The target is a protein-tyrosine-phosphatase from Bacillota.

Target sequence: MIKVMFVCHGNICRSPMAEFIMKKLVSDCGLTDEFYIASSATSTEELGNPVYPPARSELAEHSIGCAGKTAVQLRKSDYEKYDYFIGMDTANIRNMNRIF

Starting nanobody, numbered sequentially along the chain: QVQLVESGGGSVQAGGSLRLSCAASGVTLSNYDIGWFRQAPGKQREFVAAIFRRNGKTYYADSVKGRFTITRDNAKNTMYLQMDSLKPEDTAVYYCNAYSSDPDEPEIDYWGQGTQVTVSS

Here is the predicted structure of the unmutated complex.
Amino acid sequence: MIKVMFVCHGNICRSPMAEFIMKKLVSDCGLTDEFYIASSATSTEELGNPVYPPARSELAEHSIGCAGKTAVQLRKSDYEKYDYFIGMDTANIRNMNRIF
Amino acid sequence: QVQLVESGGGSVQAGGSLRLSCAASGVTLSNYDIGWFRQAPGKQREFVAAIFRRNGKTYYADSVKGRFTITRDNAKNTMYLQMDSLKPEDTAVYYCNAYSSDPDEPEIDYWGQGTQVTVSS
Repeated sequence: MIKVMFVCHGNICRSPMAEFIMKKLVSDCGLTDEFYIASSATSTEELGNPVYPPARSELAEHSIGCAGKTAVQLRKSDYEKYDYFIGMDTANIRNMNRIF
Repeated sequence: QVQLVESGGGSVQAGGSLRLSCAASGVTLSNYDIGWFRQAPGKQREFVAAIFRRNGKTYYADSVKGRFTITRDNAKNTMYLQMDSLKPEDTAVYYCNAYSSDPDEPEIDYWGQGTQVTVSS
């Protein structure tokens, strides 16, 4: 099983979009059991908030749901739980390095 | 039964102002992430503004920033959209929305029936 963590600043837009797009792609290929996909934030300002409404609308236009998703924080303990950490910009990479 | 009812729409000349209201019954709006969307004829529904319940943070579409203000009055169970410096491009049906997404809970997505805003040049 390949475990992937997408990371952005707030975890309400870019990283949830990447998470649910990848989940859809993996499912369409019949590979759901081969991947574990999540997303989290490098900050605390949006924790508990849902996916950003324009991002939710864009996903829905492509028949991709995001039910149950709320913003969560990237934790230091996640480093040992995931195989790949994918940032959405260079600031995400710097902030992940500070957390790990 | 849950109802979201928009009001305050109408016709106005460009540069004018309108205030939309969304009154809720059957739910308490402060328990939801709330917002406004709009749809012009022949176009897809687009985001206008939102308030997230947990941090009270507001979000605006770029096309309305500085002109529109979303607010809520929890005592009246009502949210508002103050629309200033209106442009013909703002002509649309405006919908209020109440949304909830929590882990292990059903997704909730309530919509009003819409109110027409028409801005003439």

All complex structures here were predicted, and the effects on binding were computed from those models rather than measured.

## Variant 1: L29F, N55R, P103D, E105D

In the nanobody's CDR2, N55 hydrogen-bonded to target N49 and the backbone of E45. P103 (CDR3) grazed target G68 and T70, while L29 (CDR1) and E105 (CDR3) had no consistent contacts. Predicted binding was much weaker with these mutations. No reliable pose emerged, so the cause could not be traced.

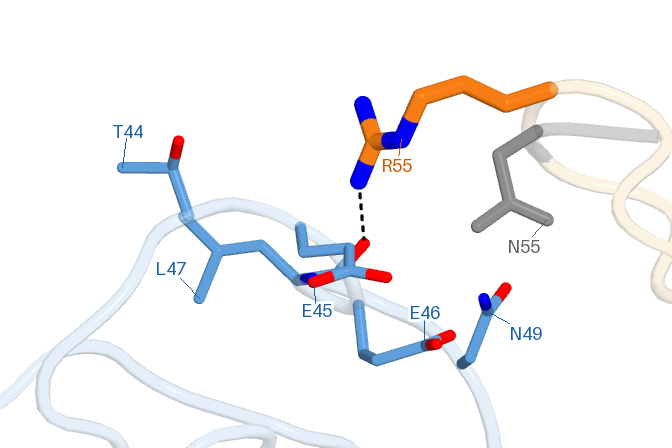
N55R near target E45, E46, L47 and N49, with the old side chain gray, the new one orange and target residues blue. Here and below, any dashes link polar atoms that lie close in one sampled model; a bond that most other predictions lack is treated as absent in the text.

## Variant 2: R54S, P103L

R54 (CDR2) lay against target G48 and hydrogen-bonded to its backbone, whereas P103 was peripheral. The predicted effect was strongly negative, again without a credible pose. Serine may be too short to cover G48, but P103L could also have been responsible.

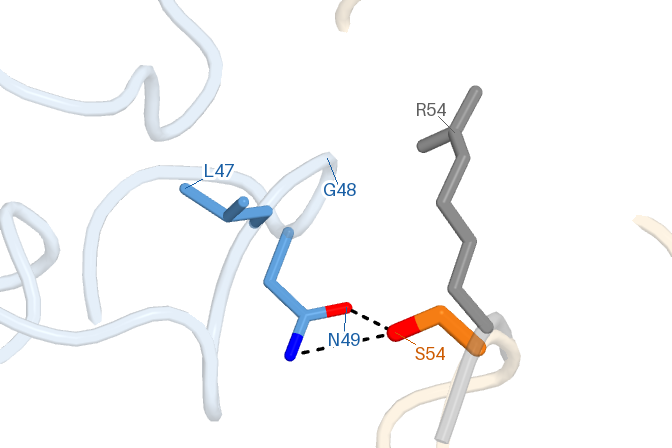
R54S beside target L47, G48 and N49.

## Variant 3: F52V, S101Q

F52 (CDR2) rested on target N49, P50 and P53, and S101 (CDR3) hydrogen-bonded to the backbone of G68 and K69. The pair was expected to reduce affinity sharply, and the complex could not be modelled with confidence. Losing a ring against the prolines and crowding the backbone with glutamine were both possible causes.

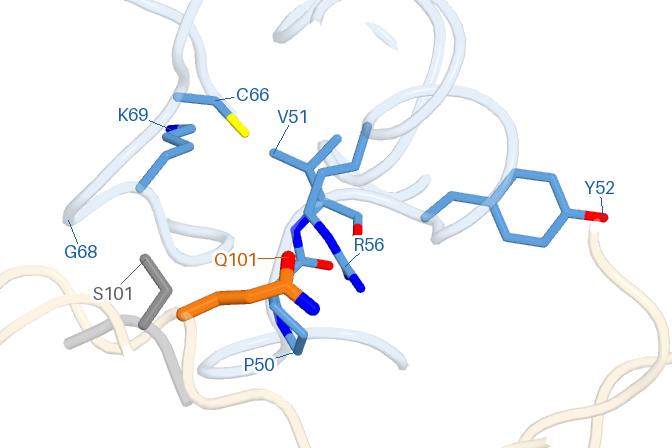
S101Q, overlaid on the earlier design's pose, near target P50, C66, G68 and K69.

## Variant 4: D33A, D102N

D33 (CDR1) packed against target P50, and D102 (CDR3) only brushed G68 and T70. Predicted binding was far weaker.

Both new residues kept those contacts, but others shifted. Nanobody F52 left P50 for target I12 and Y52, framework F37 reached P53, and R54 lost its bond to G48. D33 may have helped position the neighbouring side chains, although it was not mutated alone.

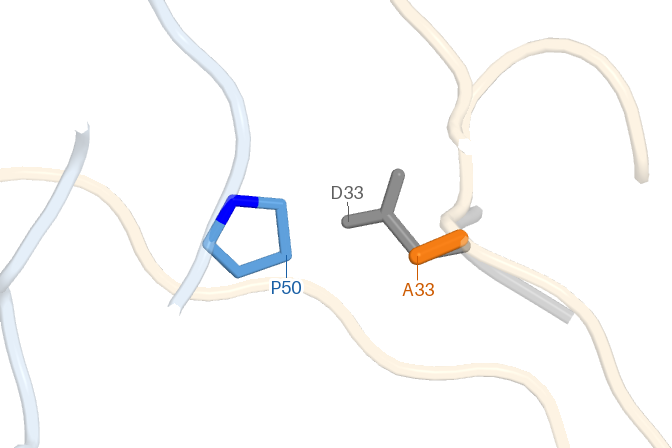
D33A next to target P50.

## Variant 5: K57I, D102L

K57 (CDR2) formed salt bridges with target E45 and E46, while D102 sat at the interface edge. The predicted effect was negative.

I57 made only glancing contact with E46 and N49, and L102 stayed peripheral. Nanobody Y59 lost target I12, and R54 moved its backbone partner from G48 to L47. The likeliest cost was removing a positive charge from beside two glutamates.

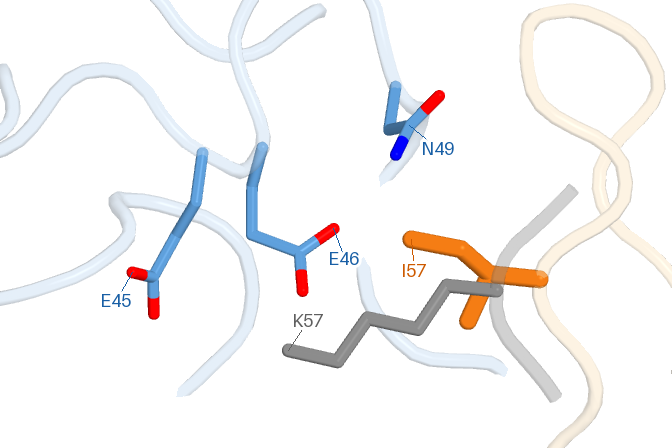
K57I near target E45, E46 and N49.

## Variant 6: F52Y

This mutation added a hydroxyl to the ring that lay on target N49, P50 and P53. Predicted binding was stronger, and the variant replaced the starting design as the reference.

The tyrosine packed on target I12, N49 and P50 and hydrogen-bonded to the backbone of target P50 and Y52. It probably helped by satisfying main-chain polar groups while preserving aromatic packing.

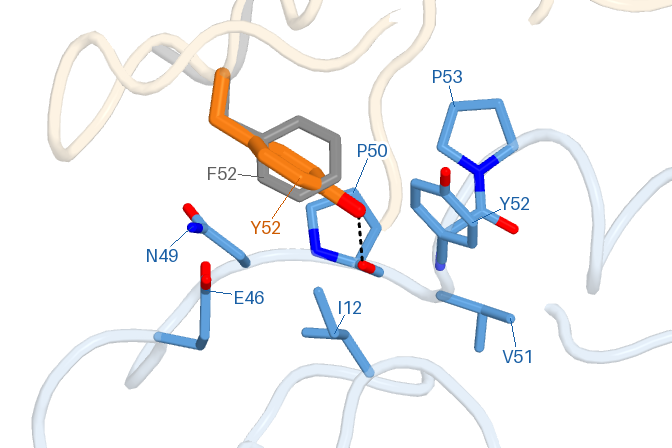
F52Y among target I12, N49, P50, Y52 and P53.

## Variant 7: N55P, N97D

In the new reference, N55 hydrogen-bonded to target E46, N49 and the E45 backbone, and N97 (CDR3) lightly touched R56. These mutations were expected to reduce affinity.

Nanobody D97 and D109 both gained salt bridges to target R56, and the R54 backbone bonded to N49. However, P55 only skimmed N49, and nanobody Y52 and R54 lost their packing on I12 and G48, respectively. Proline cannot donate hydrogen bonds, and the disruption of CDR2 apparently outweighed the gains.

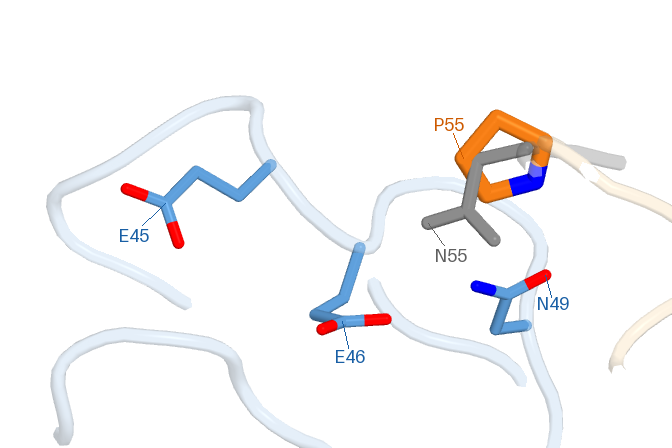
N55P beside target E45, E46 and N49.

## Variant 8: R54E, N97R, P103L, E107R

R54 contacted target G48, and E107 (CDR3) packed on A67. N97 and P103 made only marginal contacts, with R56 and with G68 and T70, respectively. Predicted binding fell steeply, leaving no dependable pose. Placing R97 near target R56, or E54 near the acidic E45 and E46, might have caused repulsion.

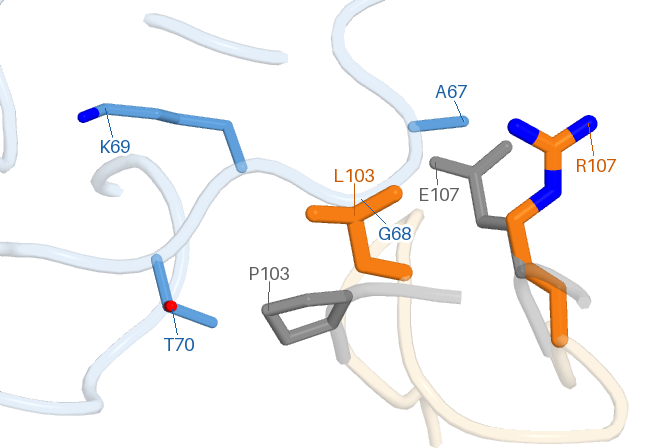
P103L and E107R, overlaid on the earlier design's pose, near target A67, G68, K69 and T70.

## Variant 9: N55R, S101N

N55 bonded to target E45, E46 and N49, and S101 to the G68 backbone. The predicted effect was positive, so this became the reference.

R55 hydrogen-bonded to the backbone of target E45 and L47. N101 bonded to the backbone of C66 and G68 and packed on A67 and G68. Both side chains are good donors for exposed carbonyls, and either could have supplied the gain. N55R had also appeared in variant 1, suggesting that the trouble there involved the accompanying mutations or the earlier background.

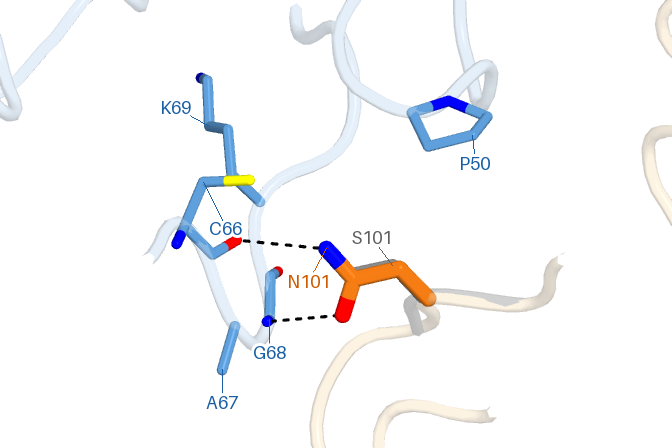
S101N near target C66, A67, G68 and K69.

## Variant 10: R54L, D102T, E107L, I108E

R54 packed on and bonded to target G48, D102 grazed G68 and T70, and E107 lay on A67. I108 (CDR3) had no stable contact. Together the mutations were expected to enhance affinity, and all four were carried into the next reference.

L54 still covered G48 without the hydrogen bond, L107 covered A67, and nanobody N97 gained a hydrogen bond to R56. T102 remained marginal and E108 made no steady contact. Leucine may suit these small nonpolar patches better than a charged residue, but no mutation was isolated.

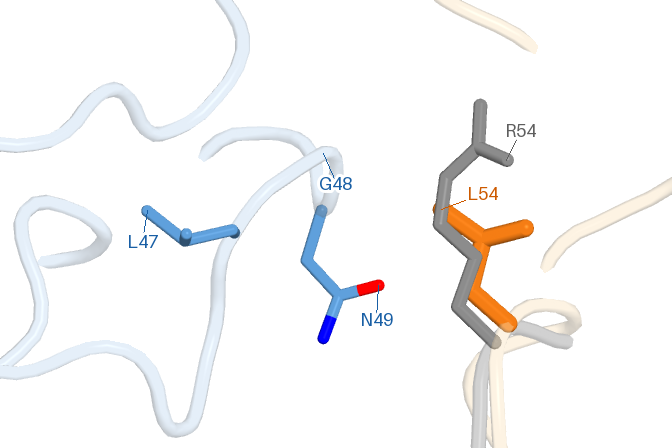
R54L beside target L47, G48 and N49.

## Variant 11: Y99W

Y99 (CDR3) packed against target P50 and R56. With tryptophan there, predicted binding was much weaker. W99 touched the same two residues, so the contacts did not explain the drop.

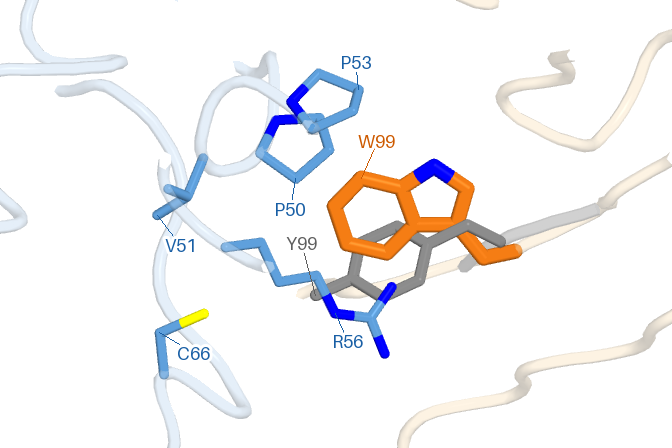
Y99W near target P50, P53 and R56.

## Variant 12: Y52I, L54Q, R55H, N97D

Nanobody Y52 packed and hydrogen-bonded around target P50, L54 covered G48, R55 bonded to the L47 backbone, and N97 bonded to R56. The predicted effect was large and negative, with no trustworthy pose. Isoleucine lacks both the ring and the hydroxyl of tyrosine, making Y52I one plausible culprit.

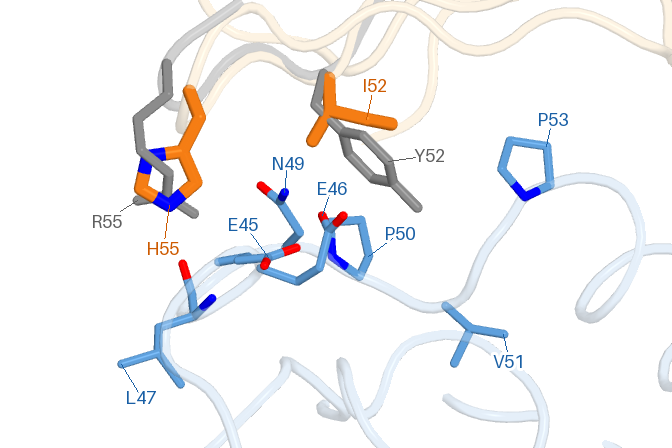
Y52I and R55H, overlaid on the earlier design's pose, near target E45, L47, N49 and P50.

## Variant 13: D33G, Y52W, R55Y, Y59F

Nanobody D33 and Y52 both contacted target P50, and R55 bonded to L47. Y59 (CDR2) packed on target I12 and Y52 and hydrogen-bonded to E46. This set was expected to reduce affinity greatly, and no convincing pose was found. Removing the hydroxyls at positions 52 and 59 may have contributed.

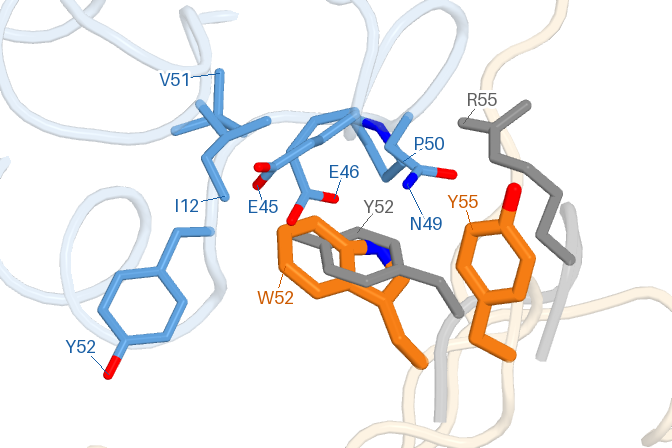
Y52W and R55Y near target I12, E45, E46, N49 and P50.

## Variant 14: D33F

D33, which lay against target P50, was mutated on its own. Predicted binding was far weaker, and the pose became uncertain. A phenyl ring probably did not fit where nanobody Y52 and Y99 already met P50. Since variants with alanine or glycine also fared badly, the aspartate itself may matter.

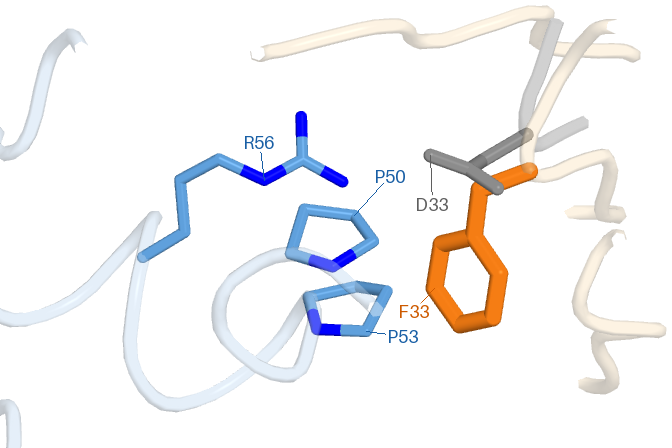
D33F near target P50, P53 and R56.

## Variant 15: Y59R

Y59 packed on target I12 and Y52 and donated a hydrogen bond to E46. Its replacement had a strongly negative predicted effect.

R59 formed a salt bridge with E46 and still touched target Y52, but lost I12. Nanobody Y52 gained packing on P53 while losing its hydrogen bonds to the target backbone. The ring at 59 therefore seemed to support its neighbour, a role the salt bridge could not replace.

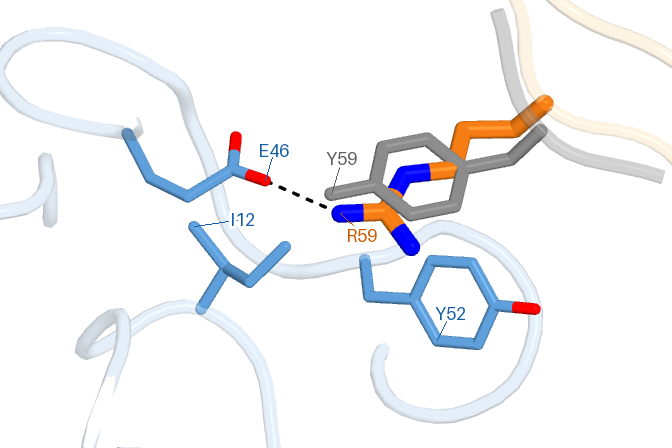
Y59R among target I12, E46 and Y52.

## Variant 16: R55F

R55 hydrogen-bonded to the backbone of target L47. Phenylalanine here was expected to reduce affinity. F55 made only slight contact with E45 and L47, and the loss of a positively charged donor beside this acidic loop was the likely reason.

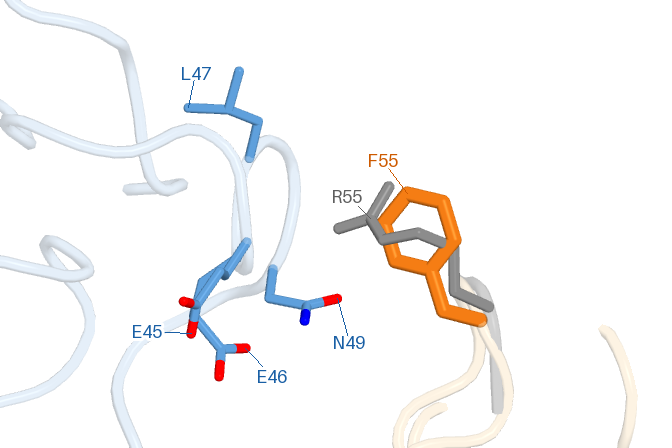
R55F near target E45, E46, L47 and N49.

## Final design and target preferences

The best design was variant 10, carrying F52Y, R54L, N55R, S101N, D102T, E107L and I108E. Its interface was confidently modelled, and its predicted binding was much stronger than that of the starting nanobody.

Final sequence: QVQLVESGGGSVQAGGSLRLSCAASGVTLSNYDIGWFRQAPGKQREFVAAIYRLRGKTYYADSVKGRFTITRDNAKNTMYLQMDSLKPEDTAVYYCNAYSNTPDEPLEDYWGQGTQVTVSS

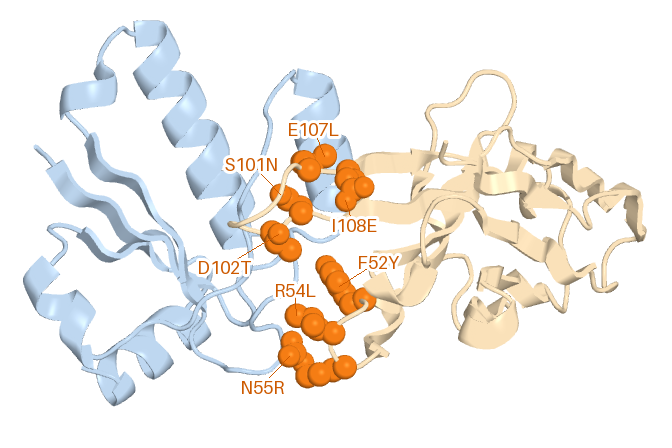
The final complex, with the target pale blue, the nanobody pale orange and side chains that differ from the start shown as orange spheres.

The predictions favor surrounding target P50 with nanobody D33, Y52 and Y99. Tyrosine at 52 has the clearest support, offering both packing and backbone hydrogen bonds, with Y59 alongside on target I12, E46 and Y52. Framework F47 covers target P53 and P54, but was never varied.

Along the target's acidic loop, the models favor K57 for E45 and E46 and a hydrogen-bond donor such as arginine at 55. Asparagines at 97 and 101 engage target R56 and the C66/G68 backbone, respectively, while leucines at 54 and 107 cover G48 and A67. Evidence for N101 and the leucines comes only from combined mutations.

The predictions argue against larger residues at 33 or 99, aliphatic residues at 52, nonpolar residues at 55 or 57, and trading the ring at 59 for a salt bridge.